# Mutating a nanobody against ClpS

A tyrosine on one helix of ClpS sits amid the site studied here, with a second helix and loops around it. ClpS, in this case from Actinomycetota, is the adapter protein of the ATP-dependent Clp protease. The binder is a nanobody. All structures and binding effects described here were computed, and none was measured.

Target sequence: MRKVPMLEEQVETIPAASEFASQIWATVVWNDPINLMDYVQAVFQRHFGFSQARAHELMLQVHLTGRALVSKGPKERMEADVLAMHGYGLRSTLEPVTEVGE

Starting nanobody: QVQLVESGGGSVQAGGSLRLSCVASGDTFSNYAVGWFRQAPGKEREGVAALSWSMGLTYYADSVKGRFTVSLDNAKNTVYLQMNSLKPEDTALYYCAARRPGDPASDPGGGAAYWGQGTQVTVSA

Predicted structure:
């Protein structure tokens, strides 16, 4: 009897957290002295398609706390988002998200 | 290296127009994000308009919307601020500033920023 079973139920055997976590990245935008608050909000609406309210919230987070995570996803997509933010004149970095299931 | 020089300021009466120029040397503007800022005596510097031509975004502060227009002439490597229907409240020293796009290998957080020296705009009642 081959086991297997797990069979196909292995559909529920999600890969170990470490594997899943290593595939999720974030695009971070940082405050800087040249940023216009309303410009930053406009960039978030244009590039990410956020509502006015969500973009405003993220812009306030950048301004008041120094940084905000504005996108999460596969590394290549987050790299593209970081490059786009640089194209808009914003300071932005890529960082891994290590927390899983939250 | 990158230097920004503003020109076109001066004195006009309310209702008048001026066009400011920001000329870059040392690199081309087409990949930069460029902004116009102003500072009146005794006040903090505020943003007026911004242009990210490569990303297709223009932005205007509410106080100047419908009166000011930002544009880029790539052939002259110049960003303009056309200011119409000027008001005494528009009196200020106007600056352009630009940020080069970051290179993930050398500028992982984003590129350097540059400022011009400013050009004075004075609007009489």
């Amino acid at each position: 009897m081959r086991k297997v079973p797990m069979l196909e139920e292995q559909v529920e055997t999600i890969p170990a957290a470490s594997e899943f976590a290593s595939q999720i990245w974030a695009t971070v935008v940082w405050n800087d002295p040249i940023n216009l608050m309303d410009y930053v909000q406009a960039v978030f609406q244009r590039h990410f398609g956020f509502s006015q309210a969500r973009a405003h919230e993220l812009m306030l987070q950048v301004h008041l706390t120094g940084r905000a995570l504005v996108s999460k996803g596969p590394k290549e997509r987050m790299e593209a988002d970081v490059l786009a933010m640089h194209g808009y004149g914003l300071r932005s970095t890529l960082e891994p998200v290590t927390e899983v299931g939250e | 290296q990158v230097q920004l020089v503003e020109s076109g300021g001066g004195s006009v009466q309310a209702g008048g127009s001026l066009r400011l120029s920001c000329v870059a040397s040392g690199d081309t503007f087409s990949n930069y994000a460029v902004g116009w800022f102003r500072q009146a005596p005794g006040k903090e510097r505020e943003g007026v308009a911004a242009l990210s031509w490569s990303m297709g975004l223009t932005y205007y502060a509410d106080s100047v919307k419908g009166r000011f227009t930002v544009s880029l002439d790539n052939a002259k490597n110049t960003v303009y601020l056309q200011m119409n229907s000027l008001k005494p409240e528009d009196t200020a020293l106007y600056y352009c500033a630009a940020r080069r796009p970051g290179d993930p290998a050398s500028d992982p957080g984003g590129g350097a920023a540059y400022w011009g020296q400013g050009t004075q705009v004075t609007v009489s009642a």

Residues are numbered sequentially along each chain, without an antibody numbering scheme.

In the starting model, the binder's CDR2 residues A50, L57 and Y59 lay against that tyrosine, the target's Y39. In CDR3, R99 formed a salt bridge with target D32, while A97 joined framework residues F37 and W115 against target I34. Each round mutated the best design so far, called the parent sequence, and was compared with it.

## Round 1: S52I, M55A, G110Y

Together, S52I, M55A and G110Y sharply decreased predicted affinity. In the parent's CDR2, S52 hydrogen-bonded to the backbone of target G87, and M55 rested on target A84, G87 and Y88. G110, in CDR3, only grazed the target. The variant had no reliable pose, so the loss of a hydroxyl and of a long nonpolar side chain are only possible causes.

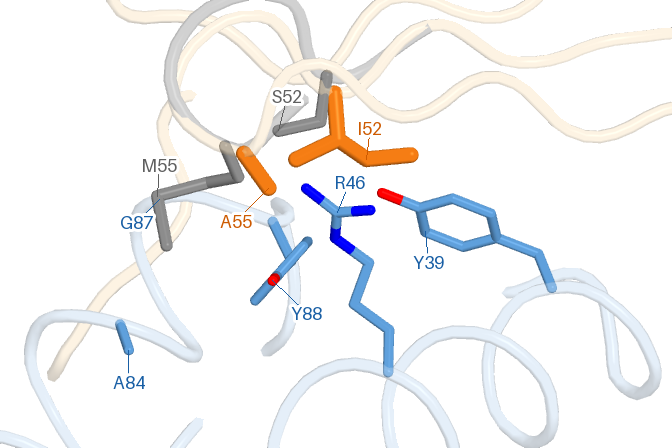
S52I and M55A, laid onto the parent's pose near target Y39, R46, A84, G87 and Y88, with old side chains gray, new ones orange and target residues blue. Only one of the repeated predictions is pictured each time, with dashes for its possible hydrogen bonds; a bond that most other predictions lack is treated as absent in the text.

## Round 2: G111S

G111S was computed to be unfavorable. This CDR3 glycine had no lasting contact with the target, and the serine variant could not be placed confidently. Contacts do not explain the result, although glycine allows backbone shapes that the loop may have needed.

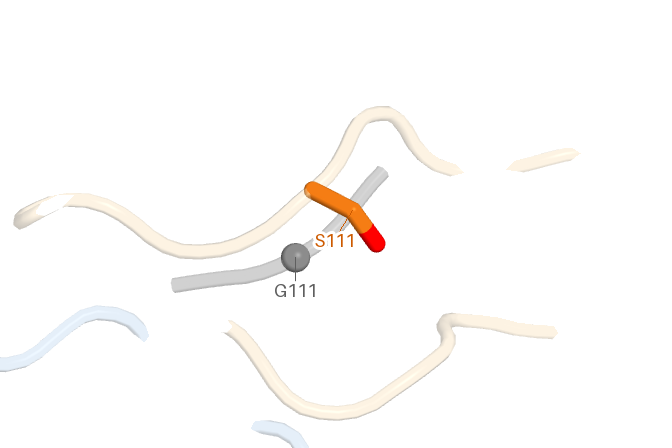
G111S, with no target residue near enough to be drawn.

## Round 3: S52N, M55V, A112V

The combination of S52N, M55V and A112V was expected to reduce affinity. Asparagine can hydrogen-bond but is larger than serine, and valine lacks the reach that took methionine to target A84 and Y88. A112, in CDR3, had made no steady contact. The pose was uncertain, and no single mutation could be blamed.

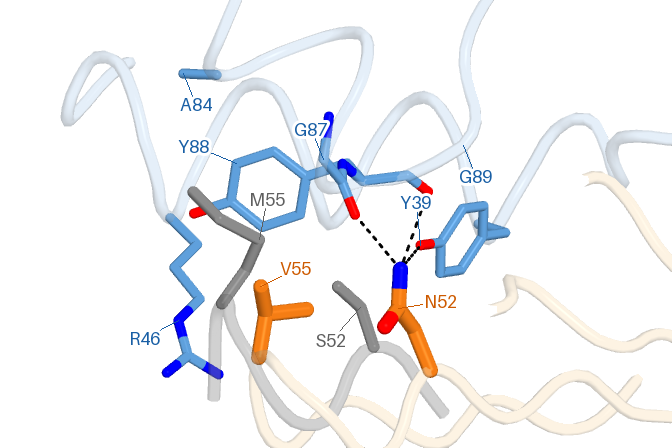
S52N and M55V near target Y39, R46, A84, G87, Y88 and G89.

## Round 4: S52G, S54D, P104E

With S52G, S54D and P104E, the design was far inferior by the score, and its pose was unresolved. Glycine removed the hydroxyl that had bonded to target G87, and aspartate put a charge where S54 had brushed that same residue. Glutamate replaced a CDR3 proline that had leaned on the target's nonpolar L83. Any of these could have contributed.

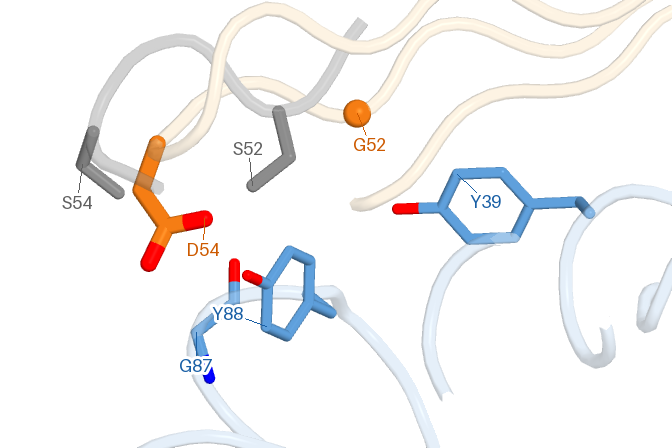
S52G and S54D beside target Y39, G87 and Y88.

## Round 5: A33I

A33I, in CDR1, was predicted to destabilize the complex greatly. The alanine had lightly touched target Y39, G87, Y88 and G89. No dependable pose emerged for isoleucine, but a plausible reading is that this enclosed space was too tight for a branched side chain.

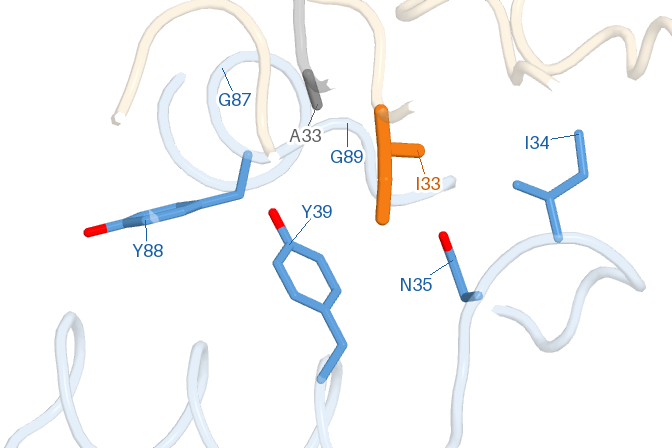
A33I among target I34, N35, Y39, G87, Y88 and G89.

## Round 6: G56M, Y59F, G109L

G56M, Y59F and G109L left predicted affinity about the same. Binder position 56 kept its backbone hydrogen bond to target R46. F59, lacking a hydroxyl, lost the bond to target D38 but packed against L36, D38 and Y39. In CDR3, L109 retained the backbone pairing with target S92, gained a backbone bond to H86 and reached W30, R91 and T93. These extra contacts brought no net gain, and the parent sequence was kept.

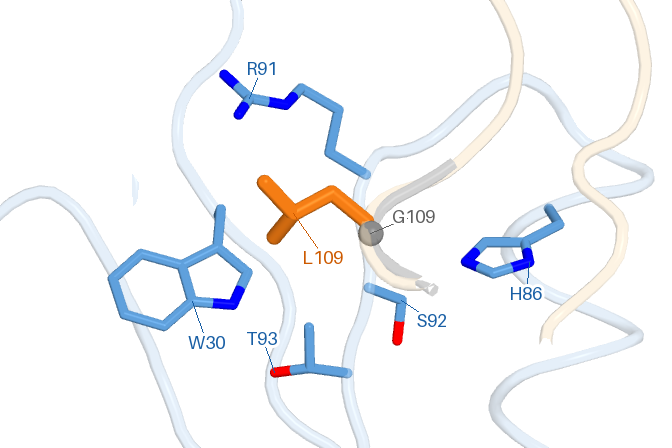
G109L with target W30, H86, R91, S92 and T93.

## Round 7: S52I

On its own, S52I caused a large decrease in predicted affinity. Isoleucine cannot replace serine's hydrogen bond to target G87, and it needs more room beside Y88. The pose was unreliable, so this explanation is an inference, but the mutation alone could account for a loss like that in round 1.

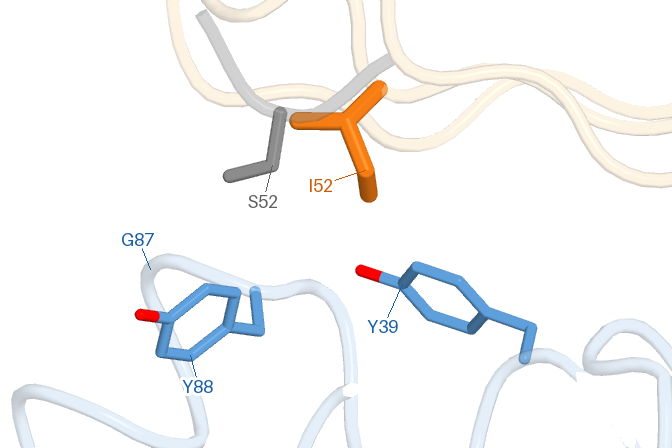
S52I next to target Y39, G87 and Y88.

## Round 8: G102R

G102R was inferior by the score. This CDR3 glycine had only skimmed target H86, and the arginine variant gave no trustworthy pose. A long, charged side chain may have crowded the loop or altered its shape, but the contacts leave the cause open.

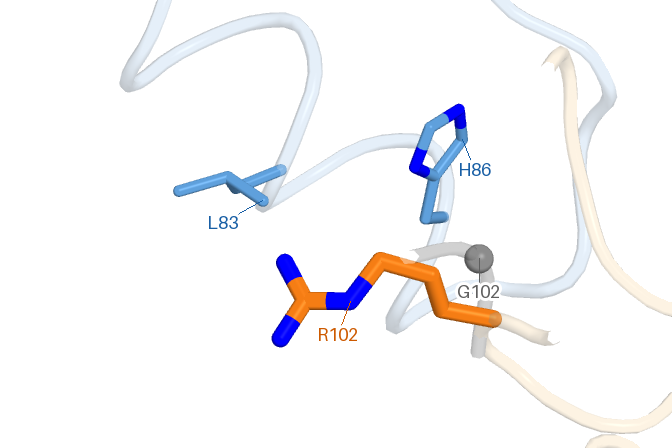
G102R near target L83 and H86.

## Round 9: Y59R, D107Y, G109W

The set Y59R, D107Y and G109W was computed to be roughly neutral. R59 gave up the hydrogen bond to target D38 and lay along D38, Y39 and A42, while binder S52 lost its bond to target G87. Y107, like the aspartate before it, scarcely met target H86. W109 covered target W30, R91 and T93 and kept its backbone pairing with S92. Gains and losses may have cancelled, and none of the mutations was carried forward.

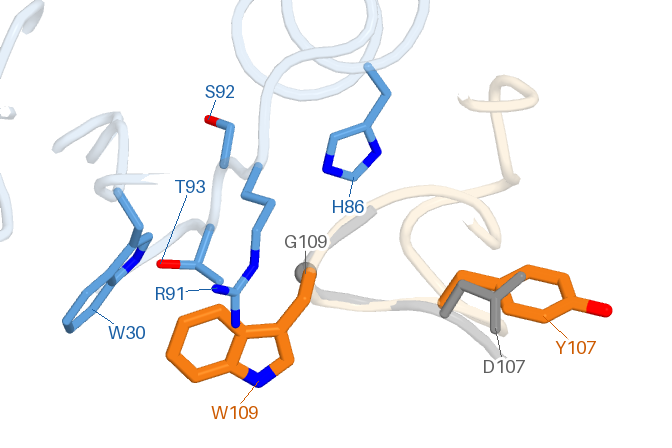
G109W and D107Y with target W30, H86, R91, S92 and T93.

## Round 10: S52D

S52D was expected to reduce affinity severely, and its binding mode was uncertain. Serine can donate a hydrogen bond to a backbone carbonyl such as that of target G87, whereas charged aspartate can only accept one. Together with the isoleucine result, this suggested that the position tolerated neither extra bulk nor negative charge.

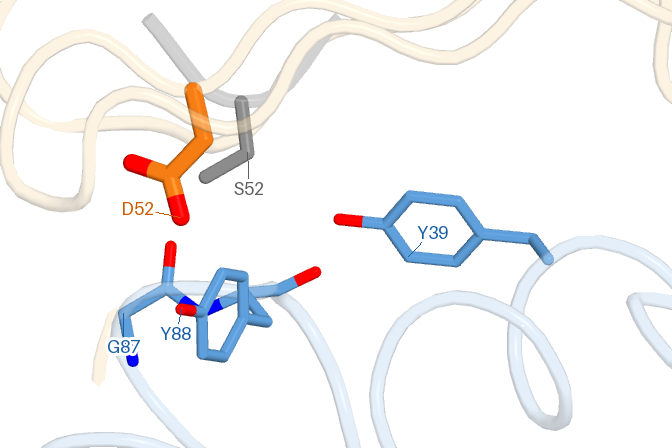
S52D beside target Y39, G87 and Y88.

## Round 11: L57P, G102A, A113Y

Predicted affinity decreased steeply with L57P, G102A and A113Y. L57 had filled a largely nonpolar patch formed by target Y39, A42, V43, R46 and Y88. Proline would cover less of it and constrain the backbone. The CDR3 residues G102 and A113 had only grazed target H86 and I34, respectively. L57P was thus the likeliest cause, though it was not tested alone and the variant lacked a convincing pose.

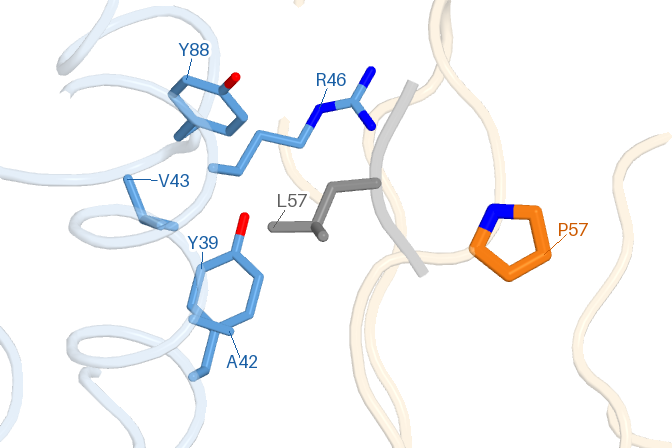
L57P, laid onto the parent's pose among target Y39, A42, V43, R46 and Y88.

## Round 12: P108S

P108S was about equal to the parent by the score. The CDR3 proline had glanced off target H86, S92 and T93, whereas serine made a backbone hydrogen bond to target R91. An added bond need not help, perhaps because a looser loop costs more to hold in place. The proline stayed.

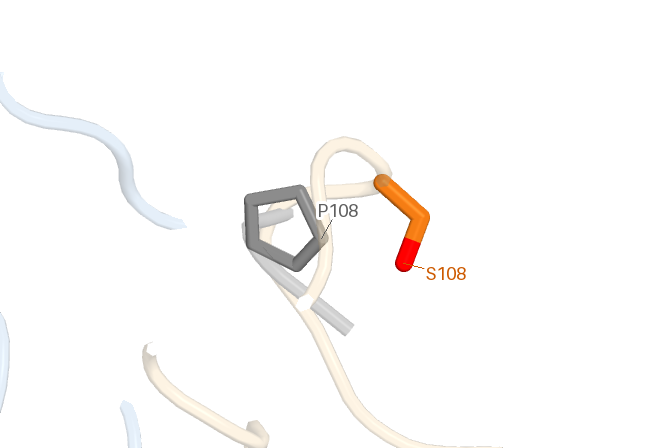
P108S, with the old binder laid onto the new pose and no target residue close enough to be drawn.

## Round 13: S52F, M55V, P104Y

S52F, M55V and P104Y were computed to be highly unfavorable, with no reliable pose. A phenyl ring replaced the small serine beside target G87, valine shortened the side chain against target A84 and Y88, and tyrosine displaced the proline on target L83. The loss fitted the earlier results at position 52, but the other mutations may have shared in it.

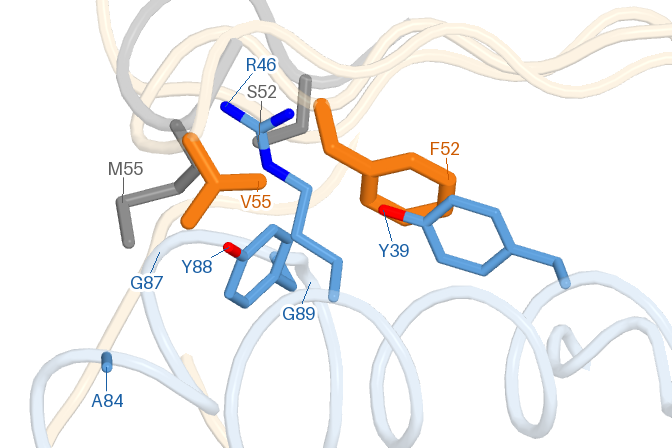
S52F and M55V, laid onto the parent's pose near target Y39, R46, A84, G87, Y88 and G89.

## Round 14: Y59R

Y59R alone increased predicted affinity, and the variant became the parent sequence. Arginine lost tyrosine's hydrogen bond to target D38 but packed along D38, Y39 and A42. Its charge may have suited the nearby acid, although no salt bridge appeared. Binder A50 gained contact with target L36, S52 shifted from target G87 and Y88 to Y39, and M55 left target A84. Binder D62 also came near the like-charged target D38.

These mixed changes do not clearly explain the gain. The comparison with round 9 suggested that D107Y and G109W, taken together, had offset it.

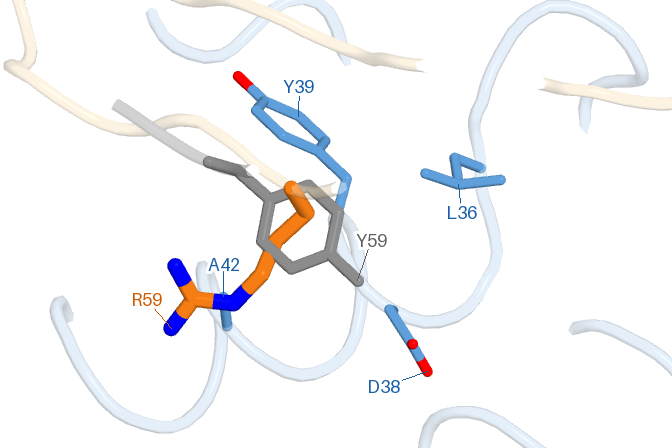
Y59R with target L36, D38, Y39 and A42.

## Round 15: D107Q

D107Q was predicted to destabilize the complex. The aspartate had barely reached target H86, and glutamine made no steady contact. Nearby in CDR3, G109 and G110 lost their backbone hydrogen bonds to target S92 and H86, respectively, while binder A33 gained contact with target G89. The aspartate may have helped to shape the loop for those bonds.

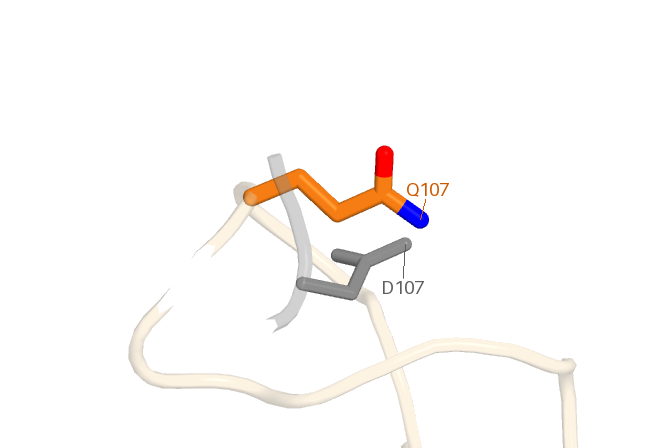
D107Q, with no target residue within drawing distance.

## Round 16: A50R, L57F, A97M

A50R, L57F and A97M were expected to enhance affinity greatly, and all were carried forward. R50 stayed against target Y39, left L36 and formed a hydrogen bond to N35. F57 kept target Y39, A42 and Y88 and exchanged V43 for R46, whose long side chain can lie against an aromatic ring. M97 offered target I34 a longer nonpolar partner, as binder F37 lost that contact.

Elsewhere, binder S52 regained its bond to target G87, M55 returned to target A84, A33 met target Y88, and R59 left target D38. This round alone could not divide the credit.

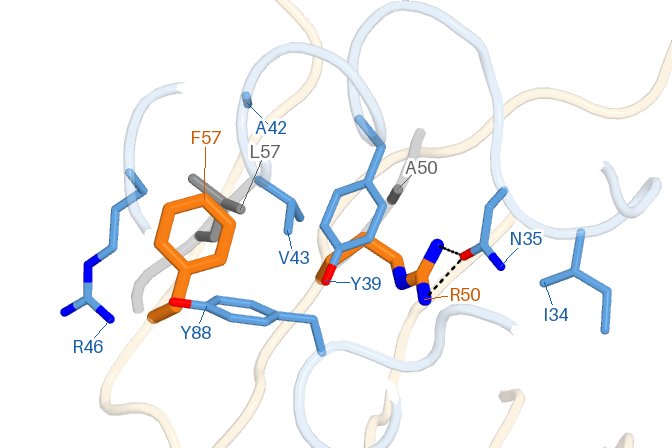
L57F and A50R with target I34, N35, Y39, A42, V43, R46 and Y88.

## Round 17: F57L

The reversion F57L produced a large decrease in predicted affinity. Leucine recovered target V43 but lost R46, and the contacts of binder A33, S52 and M55 with target Y88, G87 and A84 disappeared. A new bond from binder R50 to the backbone of target Y88 did not compensate. Phenylalanine therefore mattered in this background, probably by seating CDR2 more fully, and it was retained.

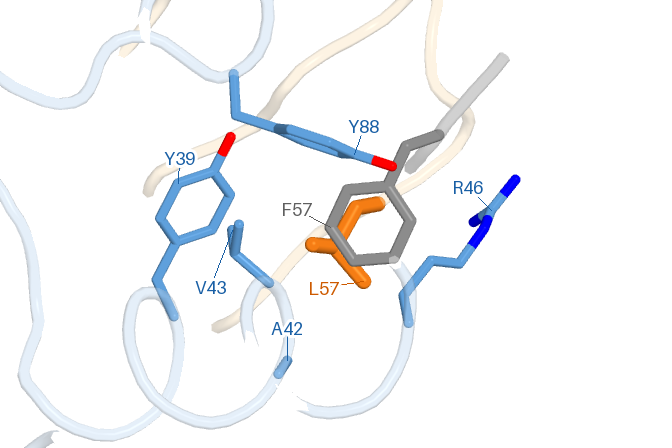
F57L among target Y39, A42, V43, R46 and Y88.

## Round 18: R59H

R59H was superior by the score and was adopted. Histidine packed against target Y39 and A42, just as arginine had, so the contacts do not explain the improvement. With target D38 no longer touched, a compact ring may have served as well as a long, charged chain at less cost in flexibility.

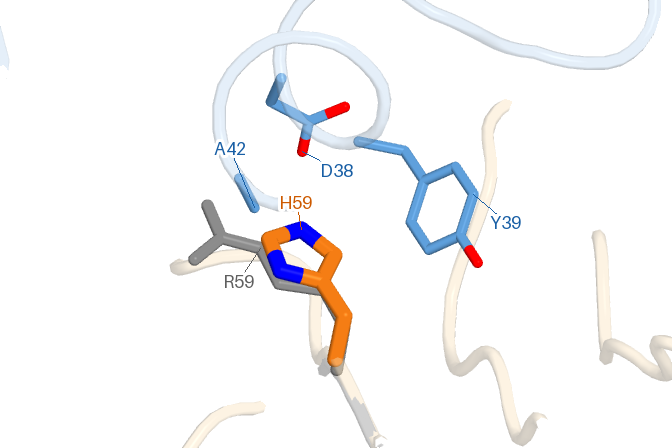
R59H near target D38, Y39 and A42.

## The final design

The best design carried A50R, L57F, Y59H and A97M. It was far superior to the starting nanobody by the score, and its interface was modelled with confidence.

Final sequence: QVQLVESGGGSVQAGGSLRLSCVASGDTFSNYAVGWFRQAPGKEREGVARLSWSMGFTHYADSVKGRFTVSLDNAKNTVYLQMNSLKPEDTALYYCMARRPGDPASDPGGGAAYWGQGTQVTVSA

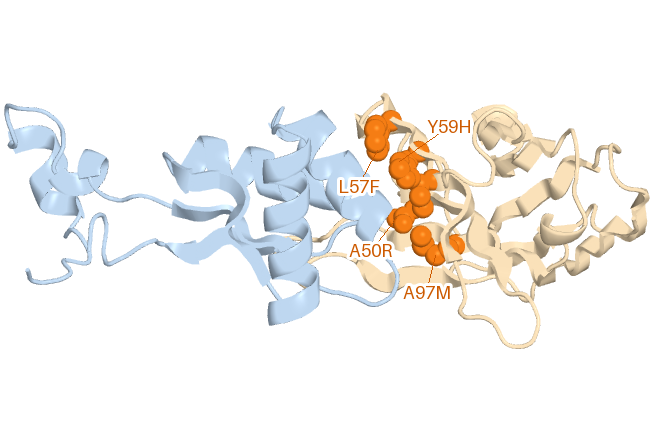
The whole final complex, with the target pale blue, the binder pale orange and side chains that differ from the start as orange spheres.

## What the target wants from a binder

The predictions favor a CDR2 fitted closely around target Y39 and Y88. Phenylalanine at binder position 57 has the clearest support, spanning those tyrosines along with target A42 and R46. At position 59, histidine is preferred, and a hydrogen bond to target D38 appears dispensable. Serine suits position 52 beside the target's G87 backbone, and methionine at 55 covers target A84 and Y88, though it was never changed alone.

R50, bonded to target N35, and the nonpolar M97, which joins W115 on target I34, belong to the favored combination, but their separate contributions are unknown. Binder R99, never mutated, supplies a positive charge opposite target D32. Further along CDR3, the backbone of G102, P108, G109 and G110 engages target H86, with G109 also reaching S92 and G110 reaching R91.

The predictions argue against bulk at binder positions 33 and 52, negative charge at 52, and the loop mutations G102R, D107Q and G111S, even though those loop residues hardly touched the target at first. Large side chains at position 109, tried only in combinations, added contacts with no net predicted benefit.